# Minibinder mutations against the putative mRNA interferase YoeB

The target is the putative mRNA interferase YoeB from Porphyromonas.

Target sequence: MYEVLYTDKATEGIRRLKRHEPQAYKKLLTLLVELQEHPLTGTGQVEPLKGNLAGYWSRRISRRHRLIYRVEEVCIQVIVVNTYDHDYSGE

Starting binder sequence: MLTKKQKKMLKEYKIAVVEAKLLKKELKKRFREAFGPGGIYIFVDAMLDEKVPPQPVIFISGVKSKDWKKAKEVVEAAKAEVKKQMQ

The predicted pose of the binder on its target:
């Protein structure tokens, strides 16, 4: 079973979800339990990323939010809980 | 009107909420002992979902990659202690 660890950026995204998007936050909690048991399968359209994020995985939290993470030997590192903020908008 | 399954899940959720509070306290203590004060943030919530049994979910940030194996051991010890307290 994996323990899940977070970057500061991921924690900021999680706090925003909990405050502003409670249904997305509920989905996030479900995904995190799945990651601890089976990090590479499950719900959320599990997808390996490419390019600069090769080695990372994505799961969909909601239409506008994704969980970006990496699987290590004993832990999972969540690097981003993607929000609809400008970091990923490409405006 | 709640079903029998929903009533059972809410009971289990209430237990998970208590477990989450105990986990937060134990984790803060053990991480301070293992890594010193400051730099590591700990938050624990309890989930309620029809598809997954209610349980605590632990959020820890600020652990450097060189320390992840030690951090996992600390989390496992904290979980074991809280399970004893809740028996």
């Amino acid at each position: 079973m994996y323990e899940v660890l977070y970057t500061d950026k991921a924690t900021e995204g999680i706090r925003r979800l909990k405050r502003h998007e409670p249904q997305a936050y509920k989905k996030l909690l479900t995904l995190l339990v799945e990651l601890q048991e089976h990090p590479l399968t499950g719900t959320g359209q599990v997808e390996p990323l490419k390019g600069n994020l090769a080695g990372y995985w994505s799961r969909r939290i909601s239409r506008r939010h994704r969980l970006i993470y990496r699987v290590e030997e004993v832990c999972i590192q969540v690097i981003v809980v993607n929000t609809y903020d400008h970091d990923y908008s490409g405006e | 009107m709640l079903t029998k399954k929903q009533k059972k899940m809410l009971k289990e959720y209430k237990i998970a909420v208590v477990e989450a509070k105990l986990l937060k306290k134990e984790l803060k203590k053990r991480f301070r002992e293992a890594f010193g004060p400051g730099g590591i943030y700990i938050f624990v919530d309890a989930m309620l979902d029809e598809k997954v049994p209610p349980q605590p979910v632990i959020f820890i940030s600020g652990v450097k990659s060189k320390d992840w194996k030690k951090a996992k051991e600390v989390v496992e010890a904290a979980k074991a202690e809280v399970k004893k307290q809740m028996q």

Every structure and binding outcome here is a prediction drawn from a modelled interface, not a measurement.

## Phenylalanine 59 to valine, lysine 72 to arginine

Problem: Do these mutations raise, lower or preserve the starting design's binding?

Solution: They lower predicted binding sharply, and no reliable complex emerges. Binder Phe59, on strand 2, originally nestles against target Tyr6, Ile14, Leu29 and Leu32, a patch that valine is probably too small to cover. Binder Lys72, on helix 2, contacts target Met1, Glu3 and Val74. This mutant alone cannot separate the two effects.

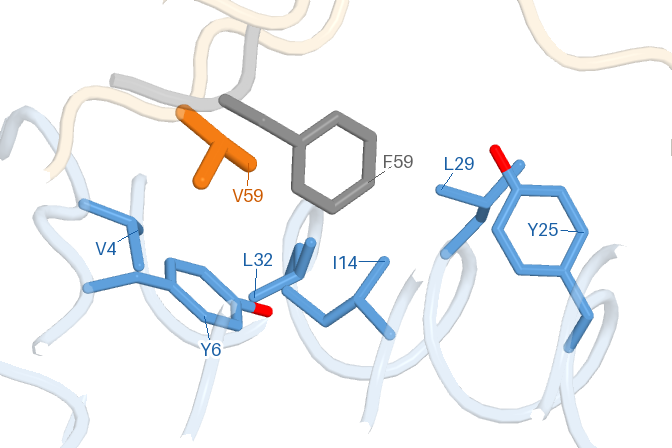
Phenylalanine 59 to valine, with the old side chain gray, the new one orange, and target residues including Tyr6, Ile14 and Leu29 blue. Each close-up shows one of several predicted models, with close polar atoms joined by dashes; a bond that most other predictions lack is treated as absent in the text.

## Serine 61 to tyrosine, glutamate 76 to tyrosine

Problem: Does this mutant gain or lose affinity?

Solution: It loses much of its predicted affinity and cannot be placed with confidence. Binder Ser61, on strand 2, lies against target Tyr6 and hydrogen-bonds to Thr11, while binder Glu76 has no steady partner. Crowding by the ring at position 61 is the likelier cause.

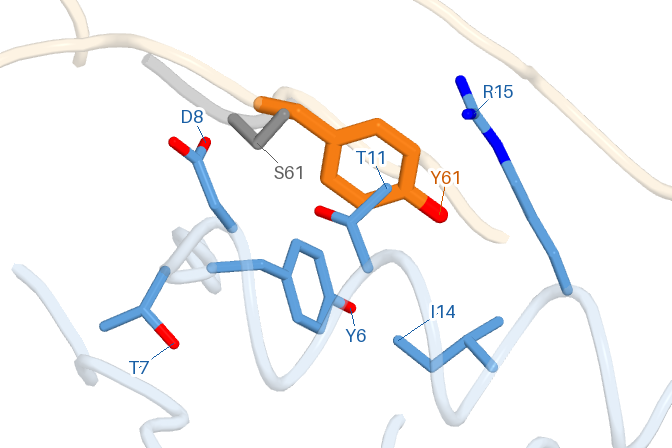
Serine 61 to tyrosine, near target Tyr6, Asp8 and Thr11.

## Valine 75 to isoleucine

Problem: Does this mutation weaken or strengthen association with the target?

Solution: It greatly strengthens the modelled association, giving the best design so far. Both side chains rest against target Glu3 from helix 2, and isoleucine's extra carbon may fill the space better. The contacts do not explain so large a gain: binder Ser61 loses its hydrogen bond to target Thr11, and binder Glu76 nears the like-charged target Glu3.

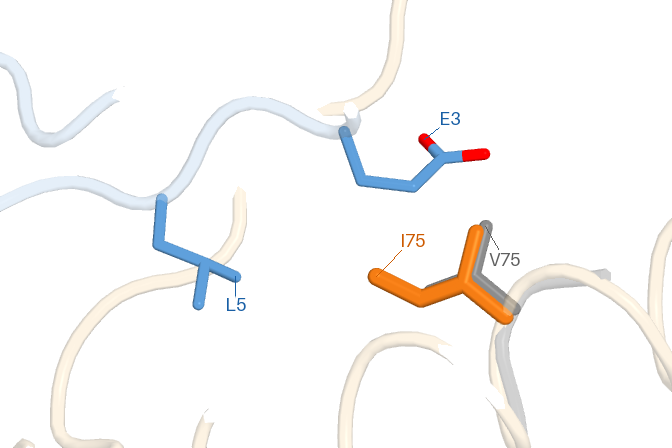
Valine 75 to isoleucine, beside target Glu3 and Leu5.

## Lysine 69 to valine, lysine 72 to tyrosine

Problem: Would this mutant be a stronger or weaker candidate than the best design so far?

Solution: Far weaker, the prediction suggests, with no dependable bound arrangement. On helix 2, binder Lys69 only grazes target Val74, whereas Lys72 lies along target Glu3 and Val74. Losing a flexible, positive side chain beside that glutamate may matter, though either mutation could be responsible.

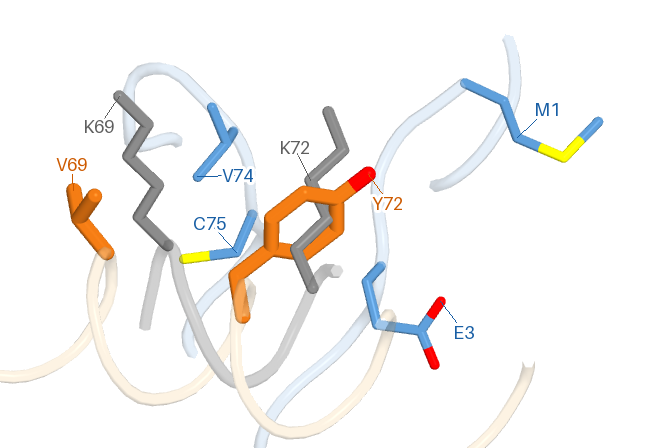
Lysine 69 to valine and lysine 72 to tyrosine, near target Glu3 and Val74.

## Leucine 48 to methionine

Problem: Does this mutation sacrifice binding strength?

Solution: No, predicted strength is about the same. Either side chain at this loop position only brushes target Lys26, which probably explains the tolerance. Binder Lys72 regains a hydrogen bond to the backbone of target Met1, but the mutation is not kept.

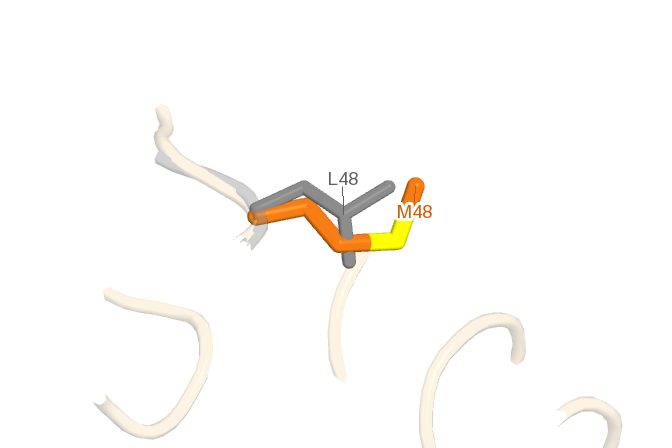
Leucine 48 to methionine, with no target residue close enough to draw.

## Serine 65 to lysine, glutamate 76 to glutamine

Problem: What is the net effect of these two helix 2 mutations?

Solution: A net gain in predicted binding, and both are carried forward. Neutral Gln76 removes a negative binder charge near target Glu3. Binder position 65, previously without a steady contact, now puts a positive charge near target Arg70. Relief of repulsion at Glu3 plausibly outweighs that cost, although neither mutation is tested alone.

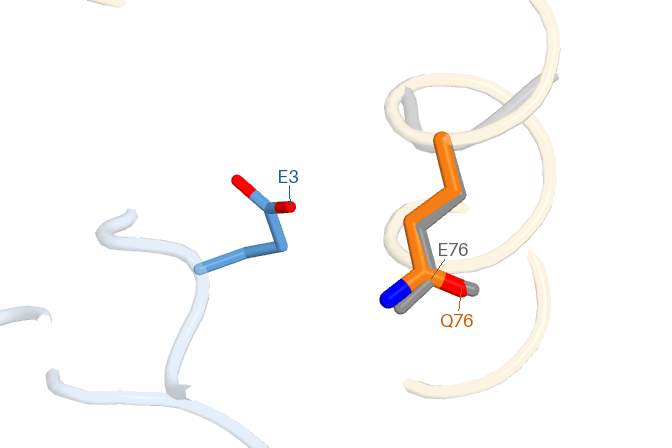
Glutamate 76 to glutamine, beside target Glu3.

## Phenylalanine 59 to valine, glutamine 76 to asparagine

Problem: Does this pair raise, lower or preserve binding?

Solution: It lowers computed binding. Binder Val59 still reaches target Tyr6 and Ile14 but loses Leu29 and Leu32, while either amide at binder position 76 scarcely meets target Glu3. Lost hydrophobic packing is the probable cause, even though binder Ser61 recovers its hydrogen bond to target Thr11.

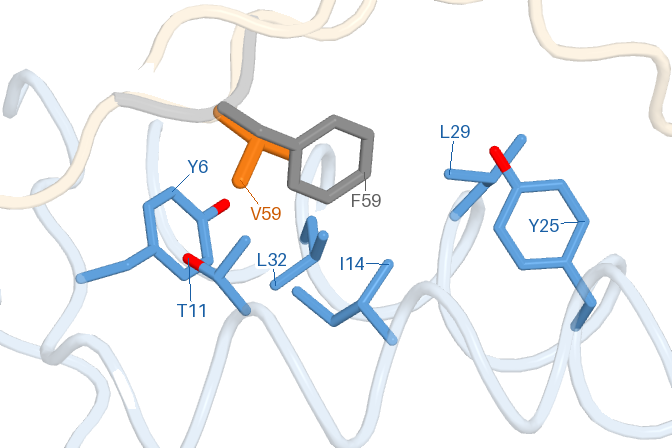
Phenylalanine 59 to valine, among target Tyr6, Ile14, Leu29 and Leu32.

## Aspartate 49 to glutamine, serine 61 to threonine

Problem: Does this mutant gain or lose affinity?

Solution: It loses predicted affinity. Binder Gln49, in a loop, turns a glancing contact with target Thr30 into a hydrogen bond. Binder Thr61 keeps serine's contacts with target Tyr6 and Asp8 and adds a bond to the Tyr6 backbone. However, binder Phe43, Asp45 and Met47 lose packing against target Lys18, Tyr25 and Val33, respectively. Those losses may outweigh the new bonds and some new packing elsewhere.

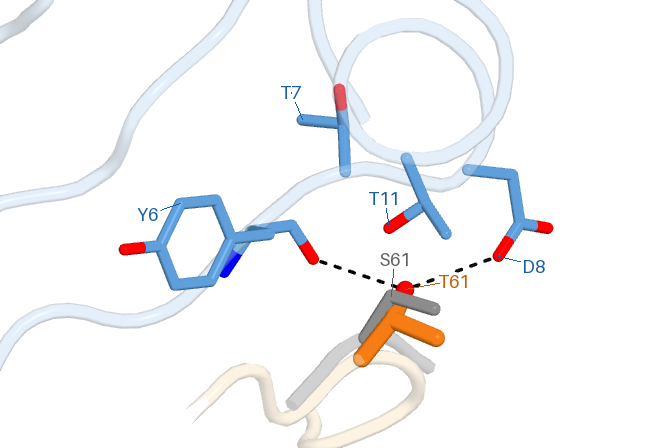
Serine 61 to threonine, near target Tyr6, Asp8 and Thr11.

## Isoleucine 58 to leucine, lysine 72 to arginine

Problem: Do these mutations weaken or strengthen the association?

Solution: Neither, by prediction, so they are not kept. Binder position 58, on strand 2, only skims target Tyr6 either way. Binder Arg72 retains lysine's packing against target Glu3 and Val74 and adds a hydrogen bond to the Val74 backbone. Its apparent tolerance here points to Val59 as the first mutant's main liability.

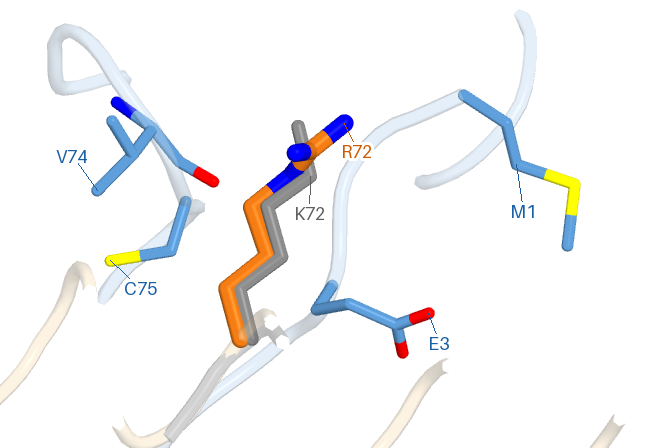
Lysine 72 to arginine, near target Glu3 and Val74.

## Lysine 79 to glutamine

Problem: Would this mutant be a stronger or weaker candidate?

Solution: Weaker, it seems from the model. Binder Lys79, on helix 2, forms a salt bridge with target Glu3, which neutral glutamine hardly contacts. Binder Met47 also loses target Val33. A new salt bridge from binder Lys65 to target Glu72 apparently fails to compensate.

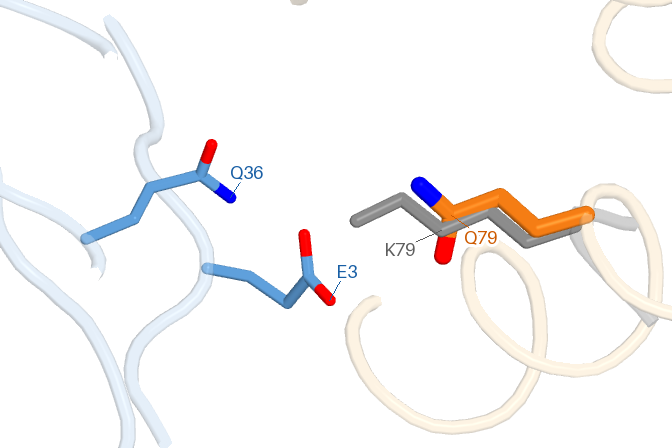
Lysine 79 to glutamine, near target Glu3 and Gln36.

## Aspartate 45 to tyrosine

Problem: Does this mutation sacrifice binding strength?

Solution: Yes, a great deal of predicted strength, and no convincing complex remains. Binder Asp45, on strand 1, forms a salt bridge with target Lys18 and both touches and hydrogen-bonds to target Tyr25. Tyrosine lacks the charge and is probably too bulky for this site.

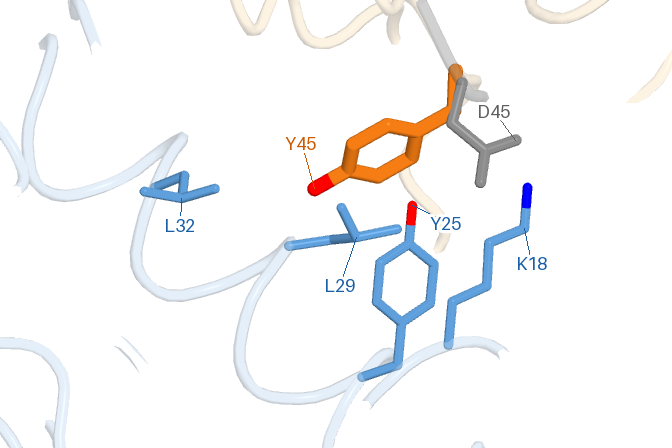
Aspartate 45 to tyrosine, overlaid on the earlier design's pose near target Lys18 and Tyr25.

## Alanine 46 to threonine, serine 61 to methionine

Problem: What is the net effect of this pair on binding?

Solution: A large net loss is predicted. Binder position 46, on strand 1, stays in marginal contact with target Leu29. Binder Met61 lies against target Tyr6 and Thr11 but gives up serine's hydrogen bond to Asp8, suggesting that nonpolar bulk is a poor substitute for the small hydroxyl.

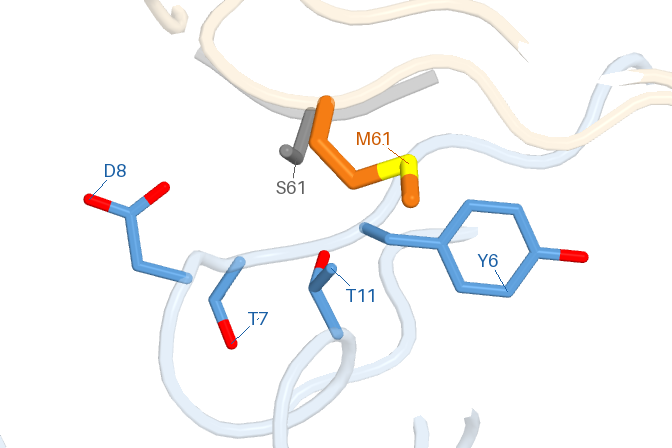
Serine 61 to methionine, near target Tyr6, Asp8 and Thr11.

## Aspartate 45 to isoleucine, isoleucine 60 to proline

Problem: Do these mutations raise, lower or preserve binding?

Solution: They lower expected binding steeply, leaving the binder's placement uncertain. Isoleucine cannot replace aspartate's polar bonds to target Lys18 and Tyr25. Binder Ile60, on strand 2, touches target Leu5 and shares a backbone hydrogen bond with Tyr6. Proline lacks an amide hydrogen and tends to distort such strand pairing, so either mutation could suffice.

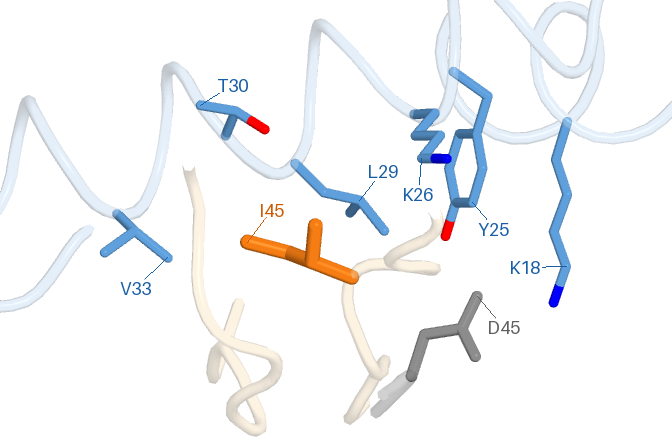
Aspartate 45 to isoleucine, overlaid on the earlier design's pose near target Lys18 and Tyr25.

## Phenylalanine 59 to valine, lysine 79 to asparagine

Problem: Does this mutant gain or lose affinity?

Solution: It loses heavily in predicted affinity, with no trustworthy complex to inspect. The binder gives up both the ring covering target Tyr6, Ile14, Leu29 and Leu32 and the charge paired with target Glu3. The two losses probably compound.

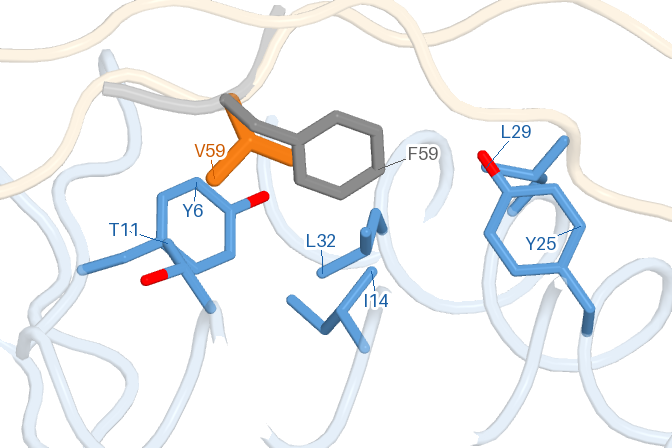
Phenylalanine 59 to valine, overlaid on the earlier design's pose near target Tyr6, Ile14, Leu29 and Leu32.

## Methionine 47 to threonine, valine 57 to isoleucine

Problem: Does this pair weaken or strengthen the association?

Solution: It strengthens the computed association, and the mutant becomes the best design so far. Both binder positions keep target Leu29, but loop residue 47 loses target Thr30 and Val33, and strand residue 57 loses target Leu32. Binder Gln76 now settles against target Glu3, while binder Lys51 nears the like-charged target Lys27. These contacts do not readily explain the gain.

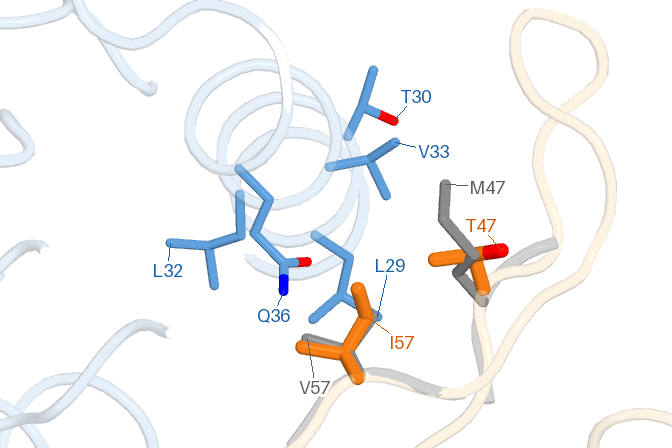
Methionine 47 to threonine and valine 57 to isoleucine, near target Leu29, Leu32 and Val33.

## Alanine 46 to proline, serine 61 to aspartate

Problem: Would this mutant be a stronger or weaker candidate?

Solution: Much weaker, by prediction. In the best design so far, binder Ser61 hydrogen-bonds to target Asp8 and Thr11. Aspartate loses both bonds and the packing against target Tyr6, and probably repels Asp8. Binder Pro46, like alanine, hardly meets target Leu29, but it may strain strand 1.

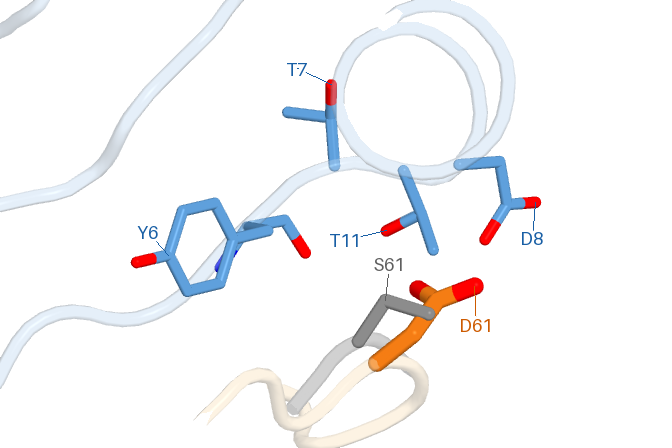
Serine 61 to aspartate, near target Tyr6, Asp8 and Thr11.

## Glutamine 55 to glycine

Problem: Does this mutation sacrifice binding strength?

Solution: Yes, modelled strength falls. Binder Gln55 leans on target Val33 from a loop, whereas glycine makes no steady contact and may loosen the loop. Binder Val52 and Pro53 pick up contacts with target Leu29 and Val33, respectively, apparently without making up the difference.

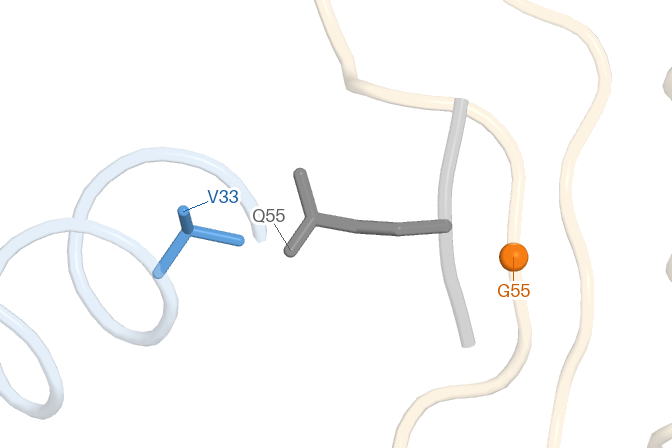
Glutamine 55 to glycine, beside target Val33.

## What this target wants from a binder

The best design overall carries methionine 47 to threonine, valine 57 to isoleucine, serine 65 to lysine, valine 75 to isoleucine and glutamate 76 to glutamine. Its interface is confidently modelled, and its predicted binding is far better than the starting design's.

Final binder sequence: MLTKKQKKMLKEYKIAVVEAKLLKKELKKRFREAFGPGGIYIFVDATLDEKVPPQPIIFISGVKKKDWKKAKEVIQAAKAEVKKQMQ

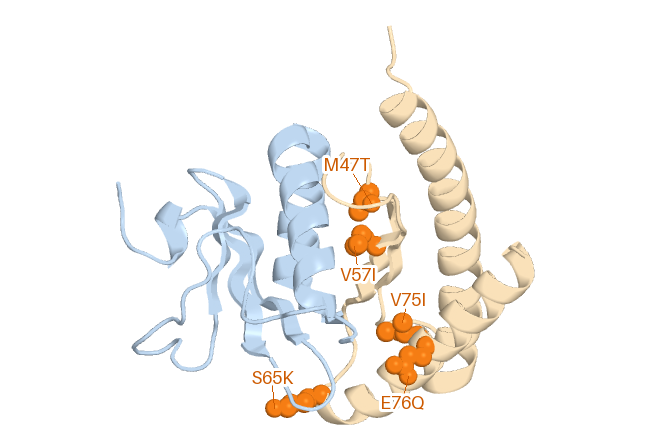
The final complex, with the target pale blue, the binder pale orange and side chains that differ from the start as orange spheres.

On the binder's strands, the predictions favor a large hydrophobic ring at 59 against target Tyr6, Ile14, Leu29 and Leu32, and a backbone at 60 able to pair with target Tyr6. They also favor a small hydroxyl at 61 for target Asp8 and Thr11, and aspartate at 45 for target Lys18 and Tyr25. Binder Thr47 and Ile57 are favored as a pair beside target Leu29, and loop residue Gln55 is preferred over glycine at target Val33.

On the binder's second helix, they favor surrounding target Glu3 with isoleucine at 75, a positive charge at 79 and, less certainly, lysine or arginine at 72 and a neutral residue at 76. Binder Trp68 contacts target Leu5, Glu72, Cys75 and Gln77, but its importance is untested.

The predictions disfavor replacing binder Asp45 with an uncharged bulky residue or neutralizing Lys79. Double mutants also argue against shrinking Phe59, adding bulk or negative charge at 61, and putting proline in the strands.